A binder for this site faced a problem of mixed chemistry. The target, a NusG-like N-terminal domain-containing protein from Planctomycetota, offered a helix with exposed aromatic and aliphatic side chains, set among charged groups and bordered by strands and loops. A partner had to cover the oily surface without burying a charge unpaired. Every verdict on binding here came from assessing the interface of a predicted structure, so both structures and outcomes were computed rather than measured.

Target sequence: MLPSGCKSVGDLQGKWWVAHTKPRCEKTLAFDLLTNSVGYYLPMCRKDYVSGGRKRSSLIPAFPSYVFVCGDEADRLRALESGQIVRPIPVANQAEFVEELRSIETALLVRPSLDVYPFAVVGKRCRVRSGPLIGIEGRVIRRDNRQILVLAVTLLGSGVALEIDPALLEPVSE

Starting binder sequence: QMSLEELEKIFIKFFKEFKSARSSMSEDEYKKLMKEYKDIMKQFAEENPGDEDVKFLIEFFADLLDDMYEEYKER

Predicted complex (target, then binder):
């Protein structure tokens, strides 16, 4: 979820930081930021389920209790005034953080029903070299005889996961 | 057909109205307002069949309204 007029997290101007929100306040904070013209990204996964014998879906934050915020100091102060942020978390490596978010953004545009991956991410760092997911980076793990690419935000130690054909991957130096 | 930008402006208006109303509205009035906005969103979805961006935003906003109602009940 991005502000209108933004096609990518790379279109946002300013310094990135992470808002740790109260539980279930991610969407409310994102709309407060939108109404105050503060840059943000709230990655959402679609979760399908069955209720009352019907197929239904809902949108869940890929990173529960976190919203990614981008702007200047005035924007940061404005965001904090919402009263929905428990803790602002600084981002030391801005370039790495933006690349992590771009990978997640690309993956969710192609596969909106990705699994939330709430575990510490291990495995070899790889990049997708071809196909609709070209250029995304993550760590490859094996799970149930399947190759899983995990797209994490290193600062948070969690991410999203997708099954990937290992032929599409190339290693990336650490 | 309405653009994604116009849809976002409608959601912003609804968000501001719900924020303003939750401190002064009865629960029945709040639920009626939520239903009216959900009905408008349903009509908008019917006018834009198969548009995944519209579907995403409508689902997002519906979840937001439910979250705001839960916060209202807890105050």
């Amino acid at each position: 979820m991005l502000p209108s007029g933004c096609k990518s997290v790379g279109d946002l101007q300013g310094k990135w930081w992470v808002a740790h929100t109260k539980p279930r306040c991610e969407k409310t904070l994102a709309f407060d930021l939108l109404t105050n013209s503060v840059g943000y990204y709230l990655p959402m996964c679609r979760k399908d389920y069955v209720s009352g014998g019907r197929k239904r879906s809902s949108l869940i934050p890929a990173f529960p209790s976190y919203v990614f915020v981008c702007g200047d100091e005035a924007d940061r102060l404005r965001a904090l005034e919402s009263g929905q942020i428990v803790r602002p978390i600084p981002v030391a490596n801005q370039a790495e953080f933006v690349e992590e978010l771009r990978s997640i953004e690309t993956a969710l545009l192609v596969r909106p029903s990705l699994d939330v991956y709430p575990f510490a991410v291990v495995g070899k760092r790889c990049r997708v070299r071809s196909g609709p997911l070209i250029g995304i980076e993550g760590r490859v793990i094996r799970r149930d005889n399947r190759q899983i690419l995990v797209l994490a935000v290193t600062l948070l130690g969690s991410g999203v996961a997708l099954e990937i054909d290992p032929a599409l991957l190339e290693p990336v130096s650490e | 057909q309405m653009s994604l930008e116009e849809l976002e402006k409608i959601f912003i208006k609804f968000f501001k109205e719900f924020k303003s109303a939750r401190s002064s509205m009865s629960e029945d009035e709040y639920k009626k307002l939520m239903k009216e906005y959900k009905d408008i969103m349903k009509q908008f979805a019917e006018e834009n069949p198969g548009d995944e961006d519209v579907k995403f935003l409508i689902e997002f906003f519906a979840d937001l309204l439910d979250d705001m109602y839960e916060e209202y009940k807890e105050r």

The binder was a helical miniprotein of 75 residues. Its first and third helices met the target, with Phe11, Phe15, Phe60, Phe61 and Leu64 gathered around the target's Phe31. Each candidate was made from the running best and compared with it, and every swap was in the binder.

## Candidate 1: positions 5 and 64

Glu5 to Leu, in the first helix, was paired with Leu64 to Gln, in the third. Glu5 had only grazed the target's Ser4, whereas Leu64 had rested against the target's Thr28 and Phe31. The variant's predicted engagement with the target faded, and the starting design stayed in place.

No reliable bound arrangement emerged, so there were no new contacts to read. A polar amide is plausibly a poor substitute for leucine beside an aromatic ring, but the swap at position 5 could also have contributed.

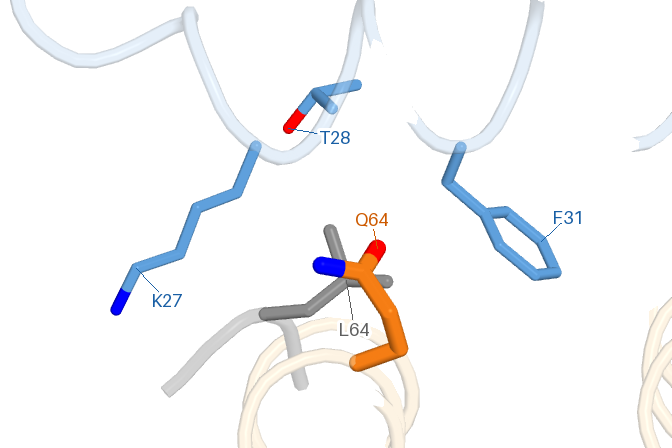
Leu64 to Gln beside the target's Lys27, Thr28 and Phe31, with the old side chain in gray, the new one in orange and target residues in blue. The close-ups each come from a single predicted structure, whose polar contacts are dashed; the text counts only contacts that most of the models share.

## Candidate 2: positions 59, 60 and 61

Three neighbors in the third helix changed together: Glu59 to Asp, Phe60 to Met and Phe61 to His. Glu59 had formed a salt bridge with the target's Arg46 and touched its Leu59. Both phenylalanines had met the target's Phe31, and Phe60 also reached its Met1 and Lys27. Our calculations indicated that the combination disfavored complex formation, and it was dropped.

The binder could not be placed with confidence. Shortening the acid, removing one ring and making another more polar might each have loosened the fit, and their effects could not be separated.

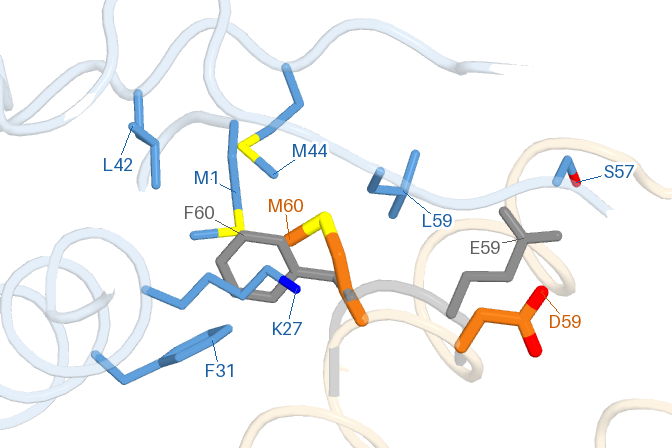
Phe60 to Met and Glu59 to Asp, with target residues including Lys27, Phe31, Ser57 and Leu59.

## Candidate 3: position 60

Phe60 to Val was made alone, at the residue that lay against the target's Met1, Lys27 and Phe31. Benchmarked against the running best, the variant ranked lower for predicted binding and was set aside.

Its docking was uncertain as well. Valine is hydrophobic, but it is short and branches close to the backbone, which also suits helices poorly. Nonpolar character alone was apparently insufficient here, and the reach and broad face of the ring probably mattered.

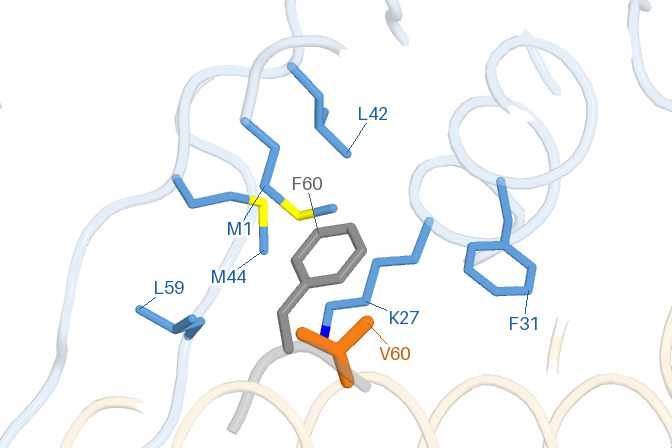
Phe60 to Val among the target's Met1, Lys27, Phe31, Leu42, Met44 and Leu59.

## Candidate 4: positions 12 and 64

Ile12 to Leu was combined with Leu64 to Met. Ile12, in the first helix, had leaned on the target's Leu34 and Thr35, and Leu64 on its Thr28 and Phe31. The variant's expected grip on the target was looser than before, so neither swap was kept.

The prediction gave no dependable complex. Both swaps preserved hydrophobicity and approximate size, which suggested that side-chain shape mattered at one or both positions.

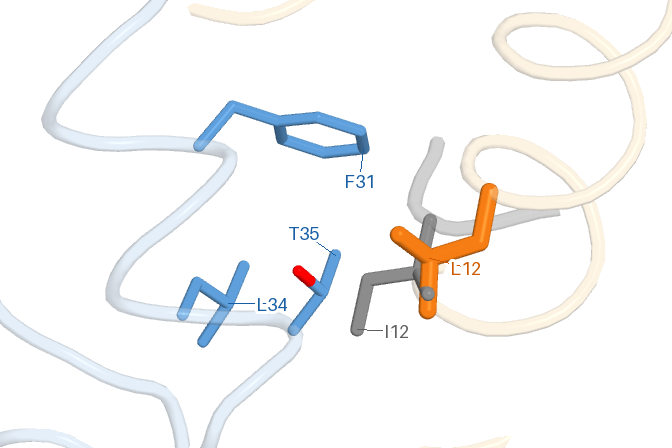
Ile12 to Leu next to the target's Phe31, Leu34 and Thr35.

## Candidate 5: positions 8, 63 and 67

This candidate carried Glu8 to Val, Asp63 to Trp and Asp67 to Trp. Glu8 had hydrogen-bonded to the target's Ser4 and touched its Leu34. In the third helix, Asp63 had lain against the target's Lys27, and Asp67 had paired with its Arg24. Modelled engagement with the target weakened, and the running best was unchanged.

No clear binding position was found. The new side chains could not reproduce the acids' polar pairings, and the bulky indoles may have crowded a positively charged edge, although no single swap could be blamed.

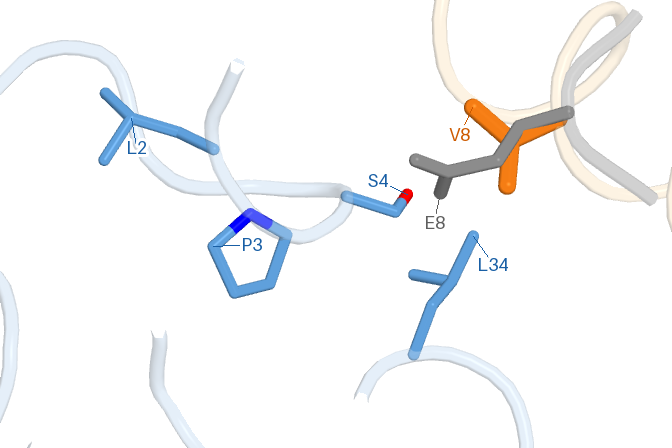
Glu8 to Val near the target's Leu2, Pro3, Ser4 and Leu34.

## Candidate 6: positions 11, 12 and 60

The swaps were Phe11 to Ile, Ile12 to Trp and Phe60 to Gln. Phe11 had contacted the target's Phe31, Ile12 its Leu34 and Thr35, and Phe60 its Met1, Lys27 and Phe31. The calculations indicated that this set disfavored association, and it was discarded.

The complex was too uncertain to interpret. Losing rings around the target's Phe31 was a plausible cause, consistent with the other replacements of Phe60, but the large tryptophan could also have interfered.

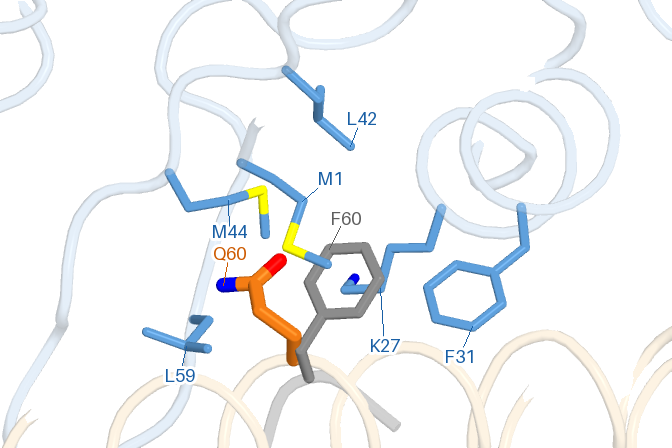
Phe60 to Gln, with the variant laid onto the earlier design's pose, beside target residues including Met1, Lys27 and Phe31.

## Candidate 7: position 7

Leu7 to Ile altered a first-helix residue that had no lasting contact with the target. Set against the running best, the variant ranked far higher for predicted binding and took its place.

Ile7 also stayed off the target. Elsewhere, the binder's Leu4 came to rest on the target's Ser4, and the binder's Lys55 no longer sat close to the like-charged Arg46 of the target. Moving a branch point may have adjusted how the helices settled, although these small contact changes did not fully explain so large a gain.

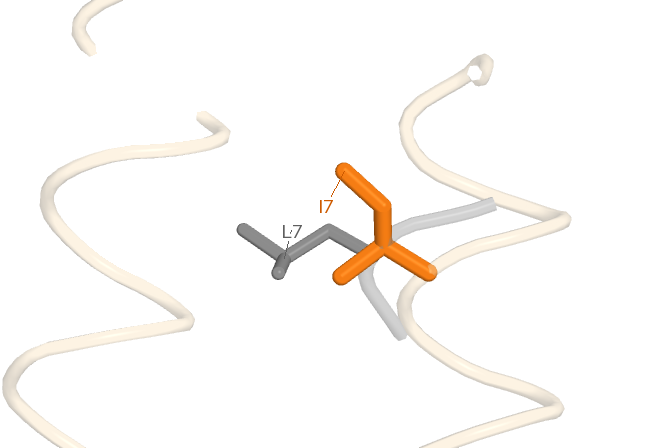
Leu7 to Ile, with no target residue near enough to be drawn.

## Candidate 8: position 19

Lys19 to Arg changed the first-helix residue that formed a salt bridge with the target's Asp32. The variant's predicted grip was far looser than before, and lysine was retained.

The binder lost its well-defined placement. Arginine keeps the positive charge but spreads it over a larger, flat group with different hydrogen-bonding geometry. The pairing may therefore have depended on the shape of lysine as well as its charge.

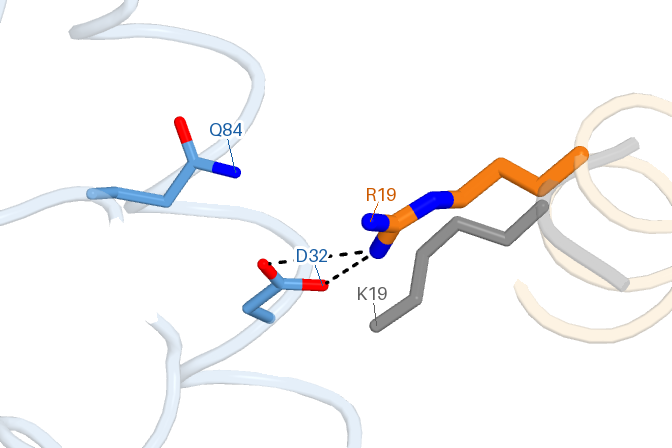
Lys19 to Arg with the target's Asp32 and Gln84.

## Candidate 9: position 5

Glu5 to Arg reversed the charge of a residue that had only brushed the target's Ser4. The variant's computed engagement with the target fell sharply, and the swap was not adopted.

No trustworthy complex was obtained, and the faint original contact did not explain why. An acid near the start of a helix complements the helix dipole, so glutamate may have been supporting the binder's own structure.

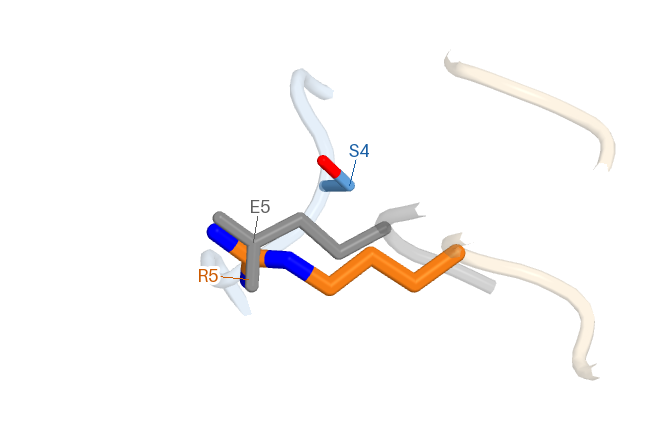
Glu5 to Arg beside the target's Ser4.

## Candidate 10: positions 59 and 63

Glu59 to Gln and Asp63 to Glu were made a turn apart in the third helix. Glu59 had been paired with the target's Arg46, and Asp63 had rested on its Lys27. Our calculations indicated that the pair favored complex formation, and both swaps entered the running best.

Gln59 gave up the salt bridge, but hydrogen-bonded to the side chain and backbone of the target's Ser57 and touched the target's Leu59. Glu63 formed a salt bridge with the target's Lys27, lay against its Ser58 and Leu59, and accepted a hydrogen bond from the backbone of that leucine. The binder's Phe60 now reached the same leucine. The longer acid and the neutral amide probably fastened the helix to the target's strand, though the credit belonged to the pair.

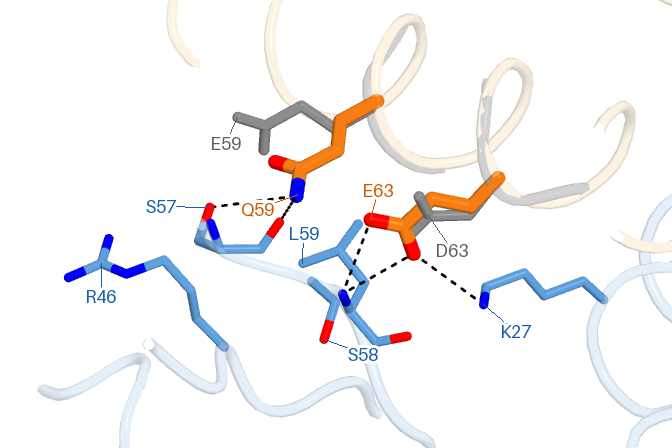
Asp63 to Glu and Glu59 to Gln with the target's Lys27, Arg46, Ser57, Ser58 and Leu59.

## Candidate 11: position 15

Phe15 to Trp enlarged a first-helix ring that lay across the target's Thr28, Phe31 and Asp32. Compared with the running best, the variant ranked far lower for predicted binding, and phenylalanine stayed.

Trp15 kept those partners, added the target's Thr35 and hydrogen-bonded to its Asp32. However, the binder's Lys19 lost its salt bridge to that aspartate, and the binder's Leu4 left the target's Ser4. The indole probably disturbed its neighbors, showing how a residue could gain contacts at the expense of the whole interface.

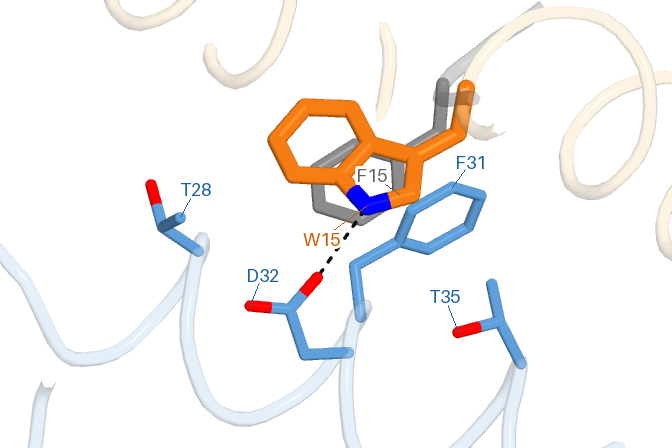
Phe15 to Trp against the target's Thr28, Phe31, Asp32 and Thr35.

## Candidate 12: position 67

Asp67 to Pro replaced the third-helix acid that paired with the target's Arg24. The variant's modelled hold on the target was much weaker, and it was abandoned.

Its bound position could not be established. Proline has neither a charge nor a backbone amide hydrogen, so it probably both removed the salt bridge and distorted the helix.

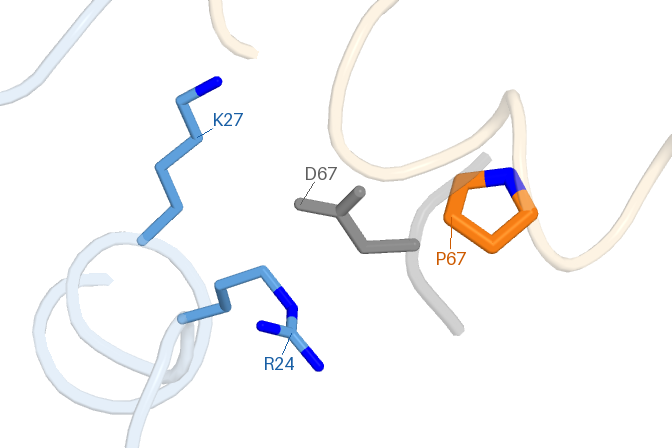
Asp67 to Pro near the target's Arg24 and Lys27.

## Candidate 13: position 44

Phe44 to Leu fell in the binder's second helix, at a residue with no consistent target contact. Predicted engagement with the target intensified, and this variant became the running best.

Leu44 made no regular contact either, so the interface offered no explanation. A smaller side chain that favors helices may have let the binder's core settle more comfortably.

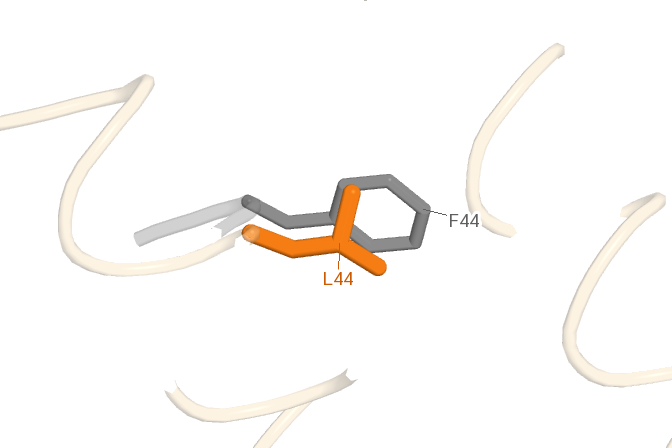
Phe44 to Leu, with no target residue within drawing range.

## Candidate 14: position 41

Met41 to Leu changed another second-helix residue that stood clear of the target. Our calculations indicated that the swap was roughly neutral toward complex formation, and methionine was left in place.

Leu41 likewise stayed away from the interface. The position seemingly accommodated either of these similarly sized hydrophobic residues.

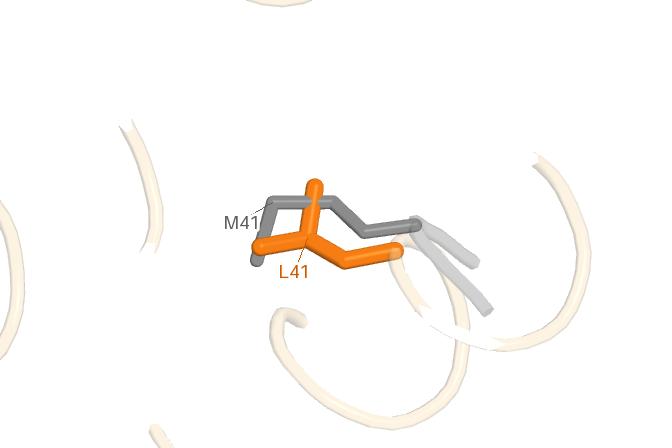
Met41 to Leu, with no target residue close enough to show.

## Candidate 15: positions 13, 20 and 37

Lys13 to Glu and Ser20 to Lys, in the first helix, accompanied Tyr37 to Lys, in the second. None of the original residues had steadily touched the target. Benchmarked against the running best, the variant ranked higher for predicted binding, and all three swaps were carried forward.

The new residues also remained off the interface, but the binder's Leu57 gained contact with the target's Phe31. Altered charge or helix stability may have shifted the packing indirectly, and the individual contributions were unknown.

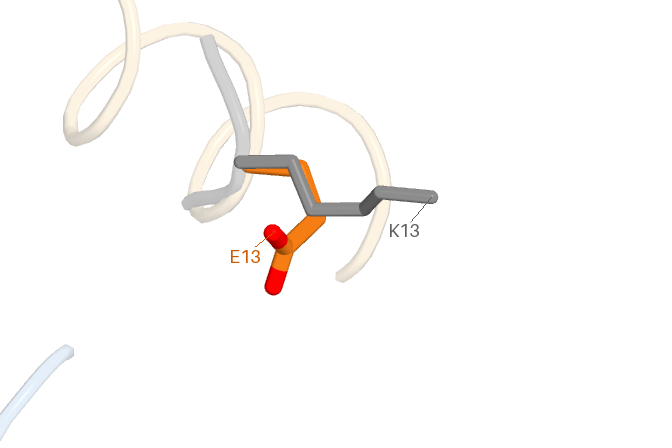
Lys13 to Glu, with no target residue near enough to appear.

## Candidate 16: position 57

Leu57 to Met changed a third-helix residue that touched the target's Met1 and Phe31. The variant's expected grip was essentially no tighter or looser than before, so leucine remained.

Met57 kept the contact with the target's Met1 but lost the one with its Phe31. That contact was evidently dispensable, perhaps because other binder residues still covered the ring.

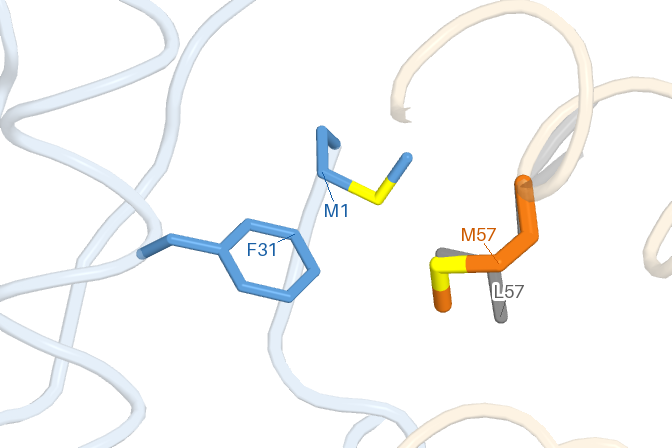
Leu57 to Met beside the target's Met1 and Phe31.

## Candidate 17: positions 5, 39 and 40

Glu5 to Gln was combined with Asp39 to Ala and Ile40 to Glu. Glu5 had skimmed the target's Ser4, while the other two, in the second helix, had no sustained target contact. Predicted engagement with the target faded markedly, and the swaps were rejected.

Gln5 settled against the target's Ser4 and Gly5, and Ala39 and Glu40 stayed clear. Meanwhile the binder's Phe11 lost the target's Phe31, Ile12 lost its Thr35, and Phe15 lost its Thr28. A charge in place of Ile40 may have unsettled the bundle and displaced the first helix. However, every candidate lacking Glu5 had fared worse, so that swap was also suspect.

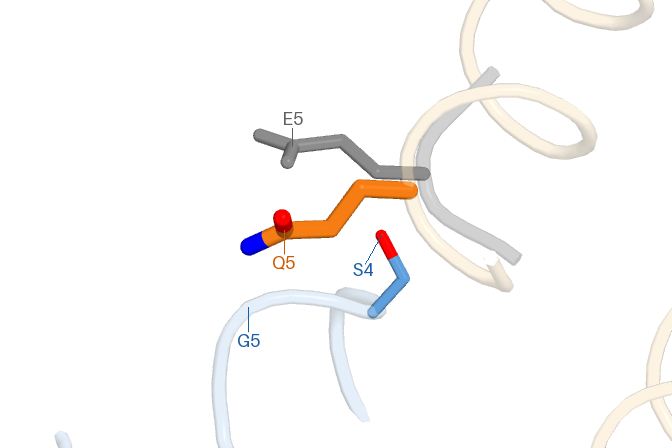
Glu5 to Gln with the target's Ser4 and Gly5.

## The overall best design

Candidate 15 was the overall best, with a confidently modelled interface and far better predicted binding than the start. It carried Leu7 to Ile, Lys13 to Glu, Ser20 to Lys, Tyr37 to Lys, Phe44 to Leu, Glu59 to Gln and Asp63 to Glu.

Final binder sequence: QMSLEEIEKIFIEFFKEFKKARSSMSEDEYKKLMKEKKDIMKQLAEENPGDEDVKFLIQFFAELLDDMYEEYKER

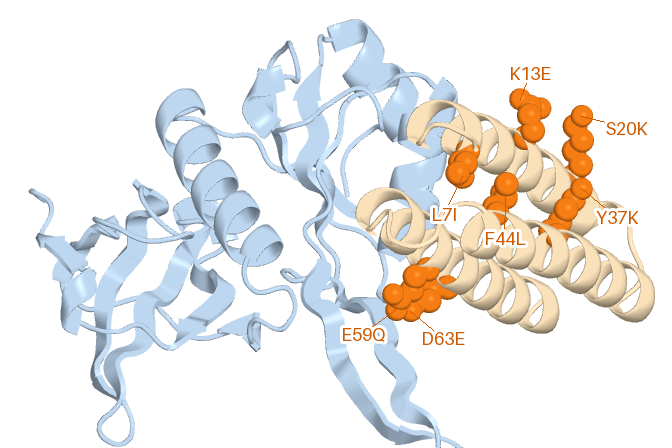
The whole final complex, with the target in pale blue, the binder in pale orange and side chains that differ from the start as orange spheres.

## What the target wanted

The predictions favored a fitted hydrophobic cover for the target's Phe31, supplied by the binder's Phe11, Phe15, Phe60, Phe61 and Leu64. The binder's Ile12 extended it over the target's Leu34 and Thr35, and Phe56 and Phe60 extended it over the target's Met1, Met44 and Leu59. Phenylalanine was preferred to tryptophan at position 15 and to valine at 60, while position 57 accepted leucine or methionine.

Around that center, the predictions favored polar groups of suitable length: the binder's Lys19 for the target's Asp32, Glu63 for its Lys27, Asp67 for its Arg24, Glu8 for its Ser4 and Gln59 for its Ser57. Residues away from the interface also counted, notably Ile7 and Leu44.

The computed results argued against arginine at binder positions 5 or 19 and proline at 67. Less conclusively, since the swaps came in groups, they also discouraged polar residues in the hydrophobic cover and bulky rings in place of the acids at its rim.